# A minibinder against a DUF433 protein

## The two-helix binding face

We start with a 76-residue minibinder that lays its second and third helices against a DUF433 domain-containing protein from Burkholderiales. None of these binders has been made or tested, so every structure and outcome is computed.

Here is the target: MSQRHSLVGTGLYRIPRAAQLVGADVRSVRRWLKGYSRQTASGTSVTQPLWLLQYSDDEEIGGDYVLGFKDLMELRMVTQLIRQGVSLQAVRATIEVARKDLGPYPLQSKRFLTDGKRIFMDMVGVSAQDRKLVDVRRRQYVFDRIIRPALKDQIDFDGNGQPLRWFPLPRKRLIVIDPCRQFGHPIIERTGVPTITVQQSYVAEKGALDFVSRLWRATPQEVMAAVEFEQRVAA

And here is the starting binder: MSKLEKAFKKYLKDAKEAIDDPKKFLKATVDFVRKILNIYDNDDLSEEEKELFRELRDSGITILSLHTLIMELKKD

Predicted starting complex, target first:
Amino acid sequence: MSQRHSLVGTGLYRIPRAAQLVGADVRSVRRWLKGYSRQTASGTSVTQPLWLLQYSDDEEIGGDYVLGFKDLMELRMVTQLIRQGVSLQAVRATIEVARKDLGPYPLQSKRFLTDGKRIFMDMVGVSAQDRKLVDVRRRQYVFDRIIRPALKDQIDFDGNGQPLRWFPLPRKRLIVIDPCRQFGHPIIERTGVPTITVQQSYVAEKGALDFVSRLWRATPQEVMAAVEFEQRVAA
Amino acid sequence: MSKLEKAFKKYLKDAKEAIDDPKKFLKATVDFVRKILNIYDNDDLSEEEKELFRELRDSGITILSLHTLIMELKKD
């Protein structure tokens, strides 16, 4: 399938912004998505990227450092796994095996909640680098308490089990990331105003909440949610 | 012709002048939205004019969103 149908519907994120949104270290994201090489006694060792980026064959968008929404959602899941102590080797193995049945972005698929659990348990359980996760109960905990909520509770899926949009606030749908809206910028769900626009105008207006609320026809709660969201991801 | 269209044409001029300055670009966009919101609140608009208002506000938001993205993509 050509990735050139429309910029609307794909989303567009530079790696630094993508890393902020998912809470990952920028250097780690670059290594995961670009691959890397290093010199060893036996020659150059090459580590492949974890997957092929949505824009990788689009010369006009600006090269190798631009993610689409599917890249962002897959990166989000990789970030969650790494935080829980899953090795990059086990993540790579999980993606490689799961790709055959779940498609090129398997970790973000709704089917990962069912078919992916067995793959996750097997790949993490056999890795020597994941010896702290040899305990079946610990692996089950990571999957059931971290992975499942990250997919089930914050994602609207299409009929094929692929993510349509992400609600990054755990118990609130005030803020949404939707590749079909505002180029995939985080927005106030109800009004469509980007969170960065709200935050920047809030600062420029010296915290005049009522004025910013009227300006964008957003409730004070929506304005503060947008401001706090941008502060949190920048941290 | 209309007040809304006139405001939008002024916005395009101001945005062009501010293209390389994110603070000025934000100010131009806020000033535009403020002006059309004032028209919407104080004038007796037809349903067609109310729809134009919504389209212009969405255009201003989208233009600012794209500009923000472009400025993020520029190399320091």

On binder helix 2, Val30 and Val33 cover a hydrophobic patch formed by target Leu215 and Trp216, while Arg34 pairs with target Glu205. On helix 3, Ile61 rests against target Val193 and Trp216, and Thr62, Ser65 and Leu66 follow the target loop carrying Gln182, Phe183 and His185. We compare each mutant with the baseline, the best design so far.

## Around the target's Leu215 and Arg217

With Y40R and I61E together, interaction with the target is predicted to be strongly disfavoured. Binder Tyr40 has no stable partner, whereas Ile61 sits among hydrophobic target side chains. Burying a charge there is a plausible cost, but the mutant cannot be placed reliably, and we cannot separate the two mutations.

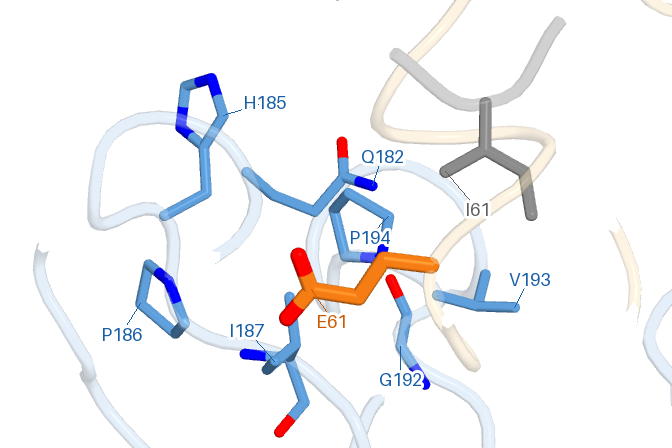
I61E is laid onto the earlier pose near target His185, Val193 and Pro194, with the old side chain gray, the new one orange and target residues blue. In every panel, a dashed line is a polar contact in that particular model; only those that persist from model to model count as bonds in the text.

If I had to sum up the prediction for L37N, it would be far better. On binder helix 2, leucine only grazes target Arg214 and Leu215. Asparagine hydrogen-bonds to target Arg217 and the Leu215 backbone, so a similarly sized amide seems to satisfy polar groups that leucine cannot. Binder Arg34 and Phe53 also gain contacts, and this becomes our baseline.

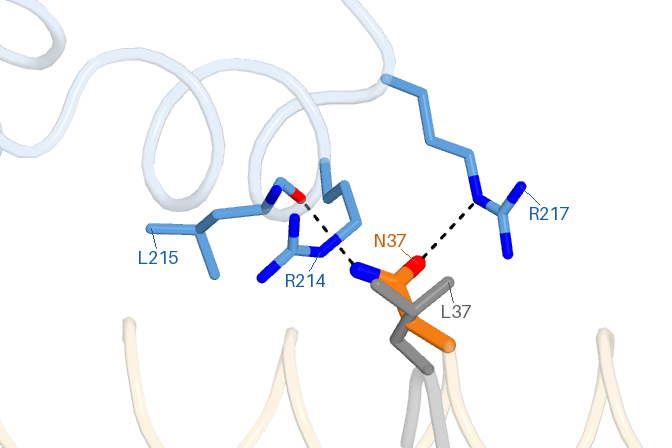
L37N is shown beside target Arg214, Leu215 and Arg217.

For D58S, predicted affinity shows no real departure from the baseline. Asp58 on binder helix 3 merely brushes target Gln182, and serine finds no lasting partner, so there is apparently little to lose. We keep aspartate.

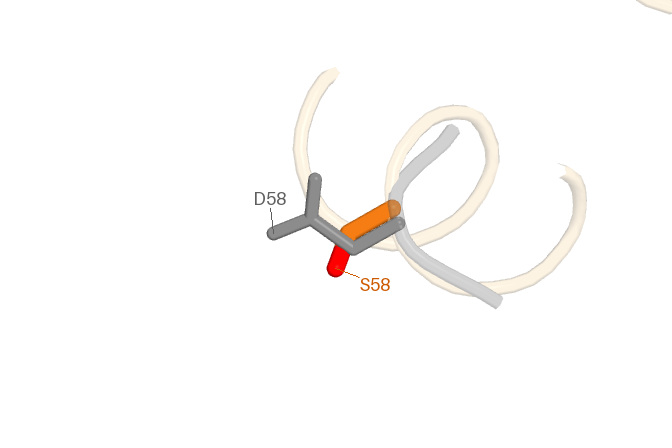
D58S is shown with no target residue close enough to draw.

With R34Y and D41Y, the modelled association seems to deteriorate sharply. In the baseline, binder Arg34 lies against target Phe211 and Leu215, and binder Asp41 forms a salt bridge with target Arg217. The mutant has no dependable placement, which could reflect the lost charge pair, the two bulky rings, or both.

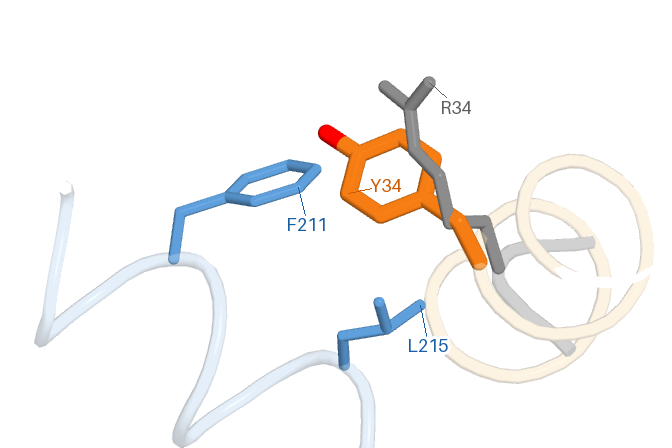
R34Y is shown beside target Phe211 and Leu215.

Under N37T, we expect the interaction to be heavily disfavoured. Binder Asn37 bonds to both target Arg217 and the Leu215 backbone, and with threonine no convincing bound arrangement emerges. Threonine is polar too, but its short, branched side chain probably cannot span those partners.

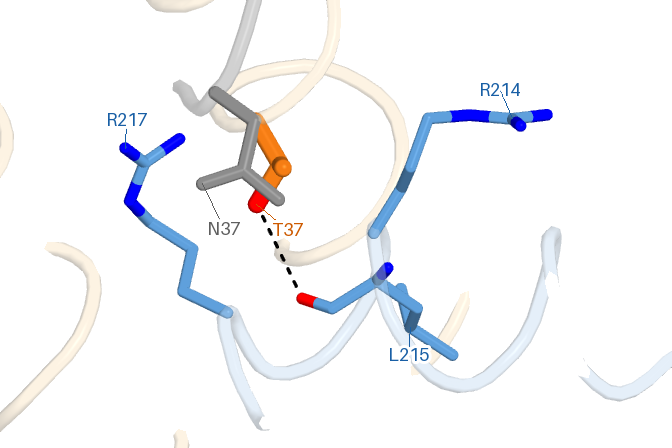
N37T is shown with target Arg214, Leu215 and Arg217.

## The target's Gln182 loop and Trp216 patch

In a word, the prediction for V33M with S65L is better. Binder Met33 keeps valine's partners, target Leu215 and Trp216. On helix 3, Leu65 gives up serine's hydrogen bond to target Gln182 and instead nestles against Gln182, His185 and Pro194. The added nonpolar contact may outweigh that bond, though this pair alone cannot assign credit. Both mutations enter the baseline.

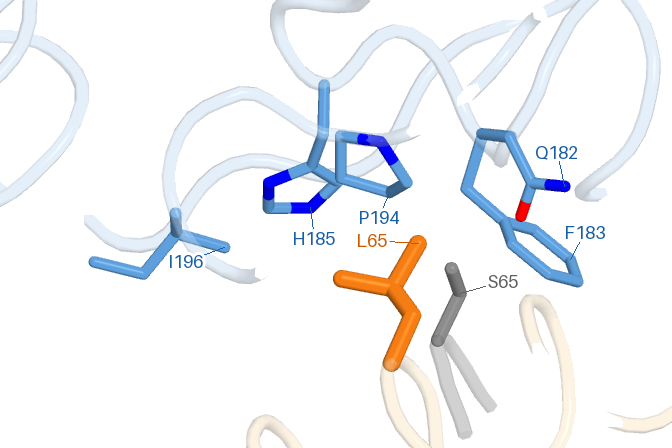
S65L is shown among target Gln182, Phe183, His185 and Pro194.

The affinity prediction for F53Y is about level with the baseline. Binder Phe53 leans on target Arg217, and tyrosine hydrogen-bonds to it. Meanwhile, binder Asn37 loses its bonds to that arginine and to the target's Arg214 backbone, so the gain and losses may cancel. Phenylalanine stays.

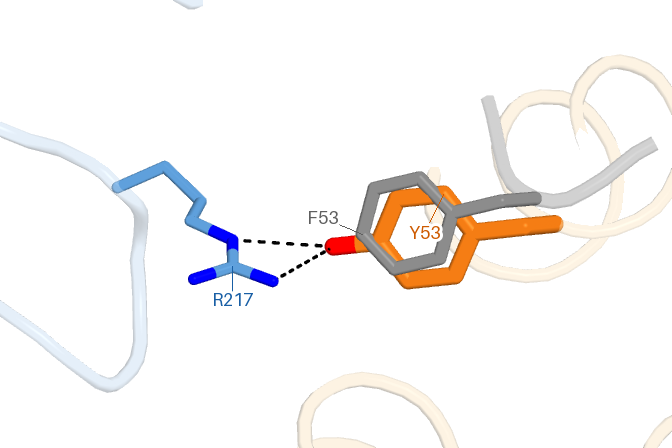
F53Y is shown next to target Arg217.

With the reversal M33V, the computed association seems to hold. Either binder side chain covers target Leu215 and Trp216. This mutant keeps Leu65 without the methionine, which points to S65L as the source of the earlier gain. The baseline retains Met33.

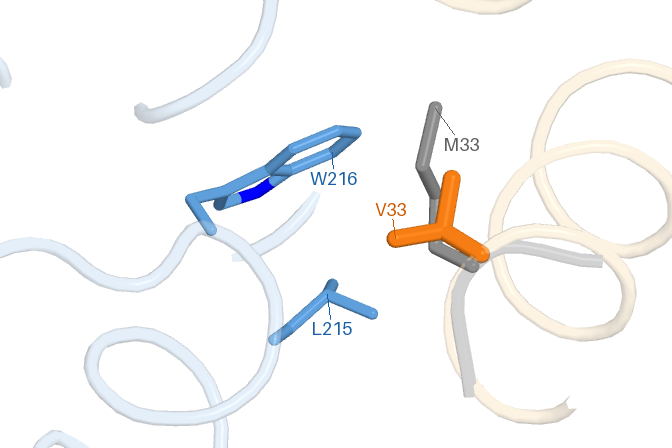
M33V is shown against target Leu215 and Trp216.

Under T62E, the interaction is predicted to be essentially unaffected. Binder Thr62 hydrogen-bonds to target Gln182, whereas glutamate lies along target Phe183. That bond appears replaceable, but nothing is gained and we keep threonine.

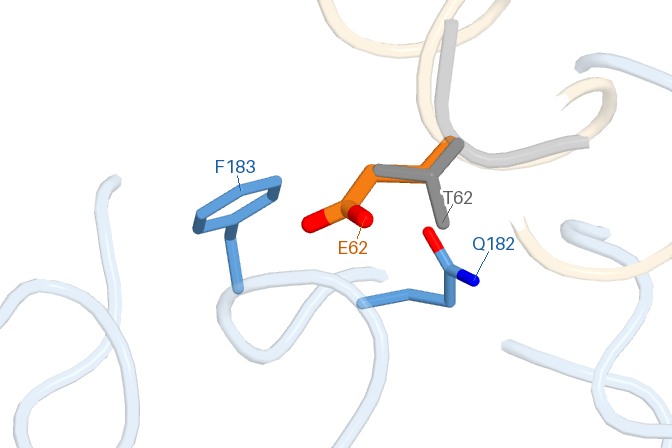
T62E is shown beside target Gln182 and Phe183.

My one-word summary of the prediction for R57F with L65S is worse. Binder Arg57 hydrogen-bonds to the backbone of target Trp216, while phenylalanine simply rests against Trp216 and Arg217. Binder Ser65 recovers its bond to target Gln182 but gives up leucine's contact with Pro194. That fits a preference for leucine, although R57F may contribute too.

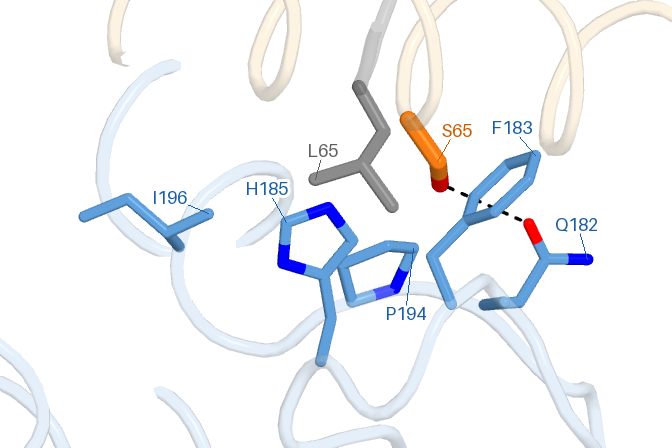
L65S is shown among target Gln182, Phe183, His185 and Pro194.

## Along the target's Gln200 helix

For V30D with T68Y, predicted affinity declines steeply from the baseline. Binder Val30 sits against target Phe211 and Leu215, and aspartate brings a negative charge to that hydrophobic patch, close to target Glu205. Binder Thr68 only skims target Gln200, while tyrosine reaches Ile196. I suspect charge repulsion and burial, but cannot clear the tyrosine.

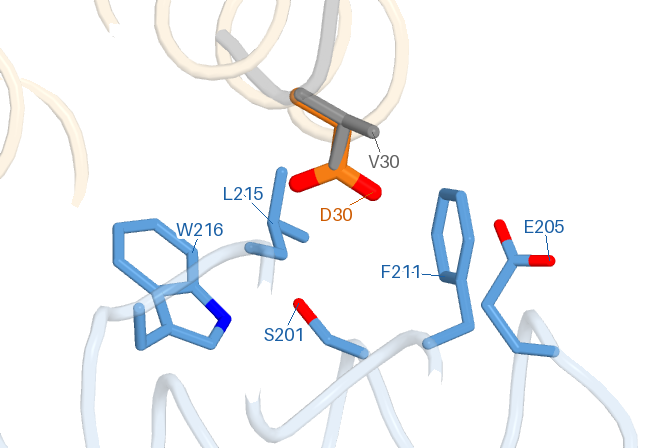
V30D is shown near target Glu205, Phe211 and Leu215.

With L26Q and L66R, the modelled association seems to weaken. Binder Gln26 keeps leucine's contact with target Gln200 and adds a hydrogen bond to its backbone. Binder Arg66, like leucine, meets target Phe183. Apart from binder Val30 slipping off target Phe211, the contacts offer little explanation.

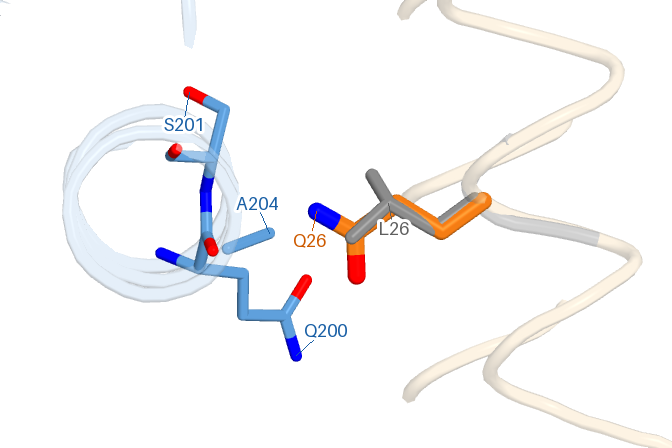
L26Q is shown beside target Gln200, Ser201 and Ala204.

Under T29R and L64Q, interaction is expected to be strongly disfavoured. Binder Arg29 lies against target Trp216, which threonine hardly reaches, while binder Gln64 loses leucine's light touch on target Thr197. Binder Leu26, Val30 and Arg57 each lose a contact as others appear along helix 3. The binder may be shifting, and either mutation could be responsible.

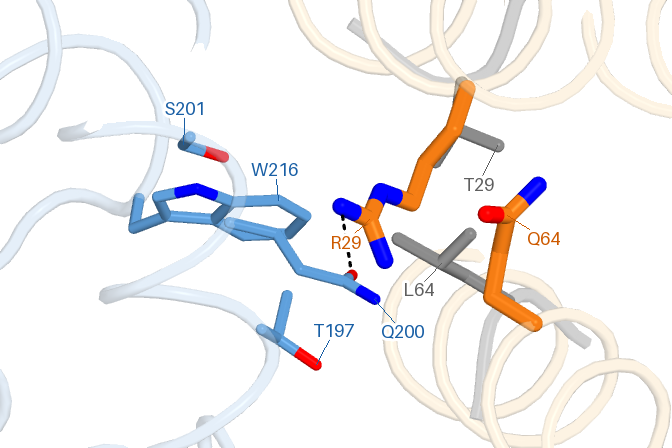
T29R and L64Q are shown with target Thr197, Gln200, Ser201 and Trp216.

## Across the target from Arg217 to Phe183

If I had to sum up N37Y, I would say far worse in predicted binding. Binder Asn37 now hydrogen-bonds to target Arg217 and the backbones of Arg214 and Leu215. With tyrosine, the binder's position becomes uncertain. Taken with leucine and threonine, this suggests that the site needs both the size and the bonding geometry of asparagine.

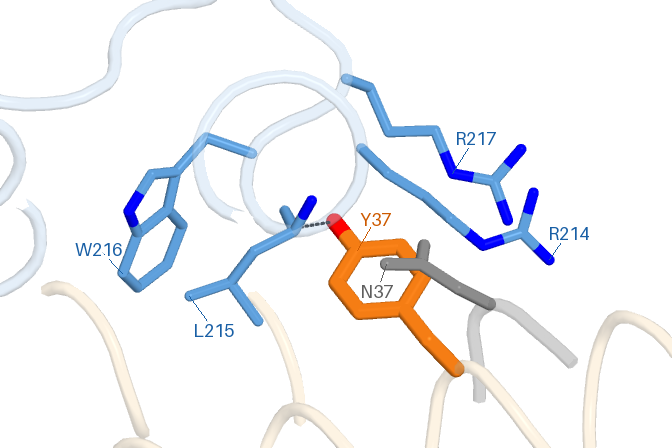
N37Y is shown among target Arg214, Leu215, Trp216 and Arg217.

For M33F with L73S, computed affinity improves over the baseline. Binder Phe33 takes over methionine's contacts with target Leu215 and Trp216, where a rigid aromatic ring may fit more snugly. Near the end of helix 3, Ser73 touches target Arg14 just as leucine does. With the partners unchanged and neither mutation isolated, the cause remains open. We carry both forward.

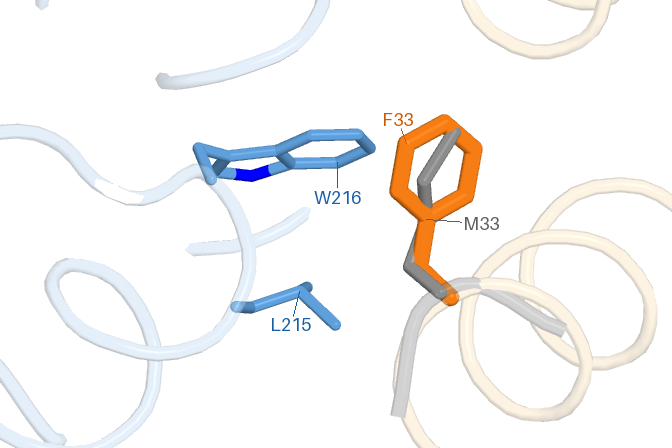
M33F is shown against target Leu215 and Trp216.

With R34K, the predicted association seems to hold steady. Both binder side chains lie against target Phe211, presumably because each offers a long hydrocarbon stem beneath its positive charge. Arginine stays.

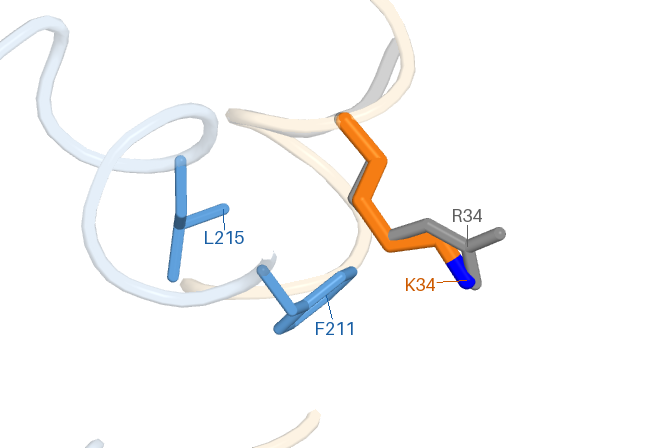
R34K is shown beside target Phe211 and Leu215.

Under L65Y, the modelled interaction is severely disfavoured. Binder Leu65 fits against target Gln182 and Pro194, while tyrosine meets His185 instead. Binder Thr62, Thr68 and Leu69 all lose contacts, so the ring is probably too large to let helix 3 settle.

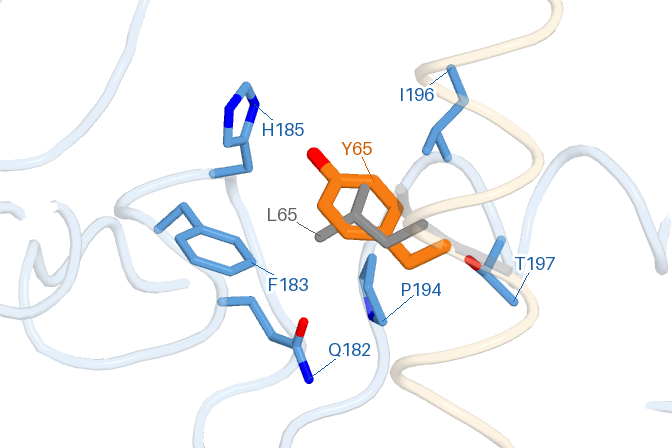
L65Y is shown among target Gln182, His185, Pro194 and Ile196.

My word for the predicted effect of L66R alone is neutral. Either binder side chain rests on target Phe183, and we keep leucine. This casts suspicion on L26Q in the earlier pair, although the baseline has since changed.

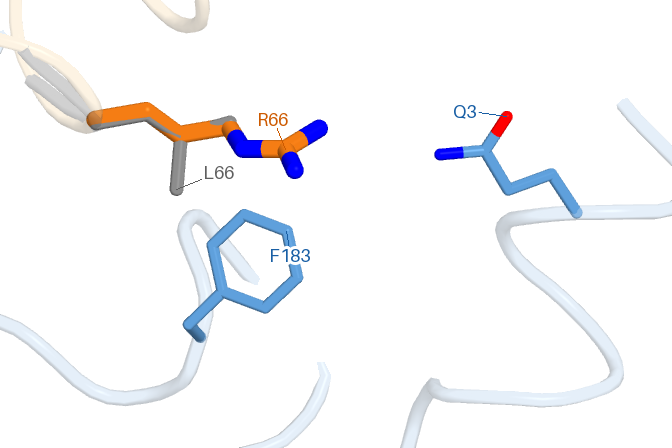
L66R is shown near target Gln3 and Phe183.

## The whole interface

The best design overall carries V33F, L37N, S65L and L73S. It is predicted to bind far better than the start, with a confidently modelled interface.

Here is its sequence: MSKLEKAFKKYLKDAKEAIDDPKKFLKATVDFFRKINNIYDNDDLSEEEKELFRELRDSGITILLLHTLIMESKKD

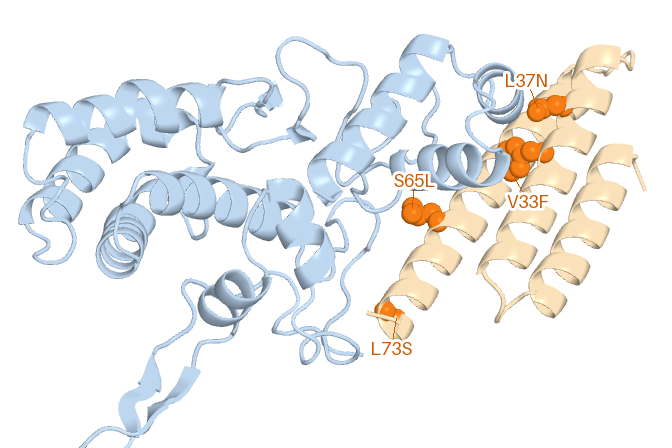
The final complex shows the target in pale blue and the binder in pale orange, with side chains that differ from the start as orange spheres.

So what does this target want? The predictions most clearly favour asparagine at binder position 37, bonding to target Arg217 and the Leu215 backbone, and leucine at binder position 65, fitting against target Gln182 and Pro194. They also favour hydrophobic cover for target Phe211, Leu215 and Trp216, supplied by binder Val30 and Phe33, though phenylalanine's advantage appears only alongside Ser73.

Binder Leu26, Asp41, Arg57, Ile61 and Leu64 look worth keeping, on the weaker evidence of paired mutations. Position 34 accepts arginine or lysine, and positions 53, 58, 62 and 66 tolerate the substitutions tried. The predictions argue against leucine, threonine or tyrosine at 37, serine or tyrosine at 65, and, more tentatively, acidic side chains at the hydrophobic positions 30 and 61.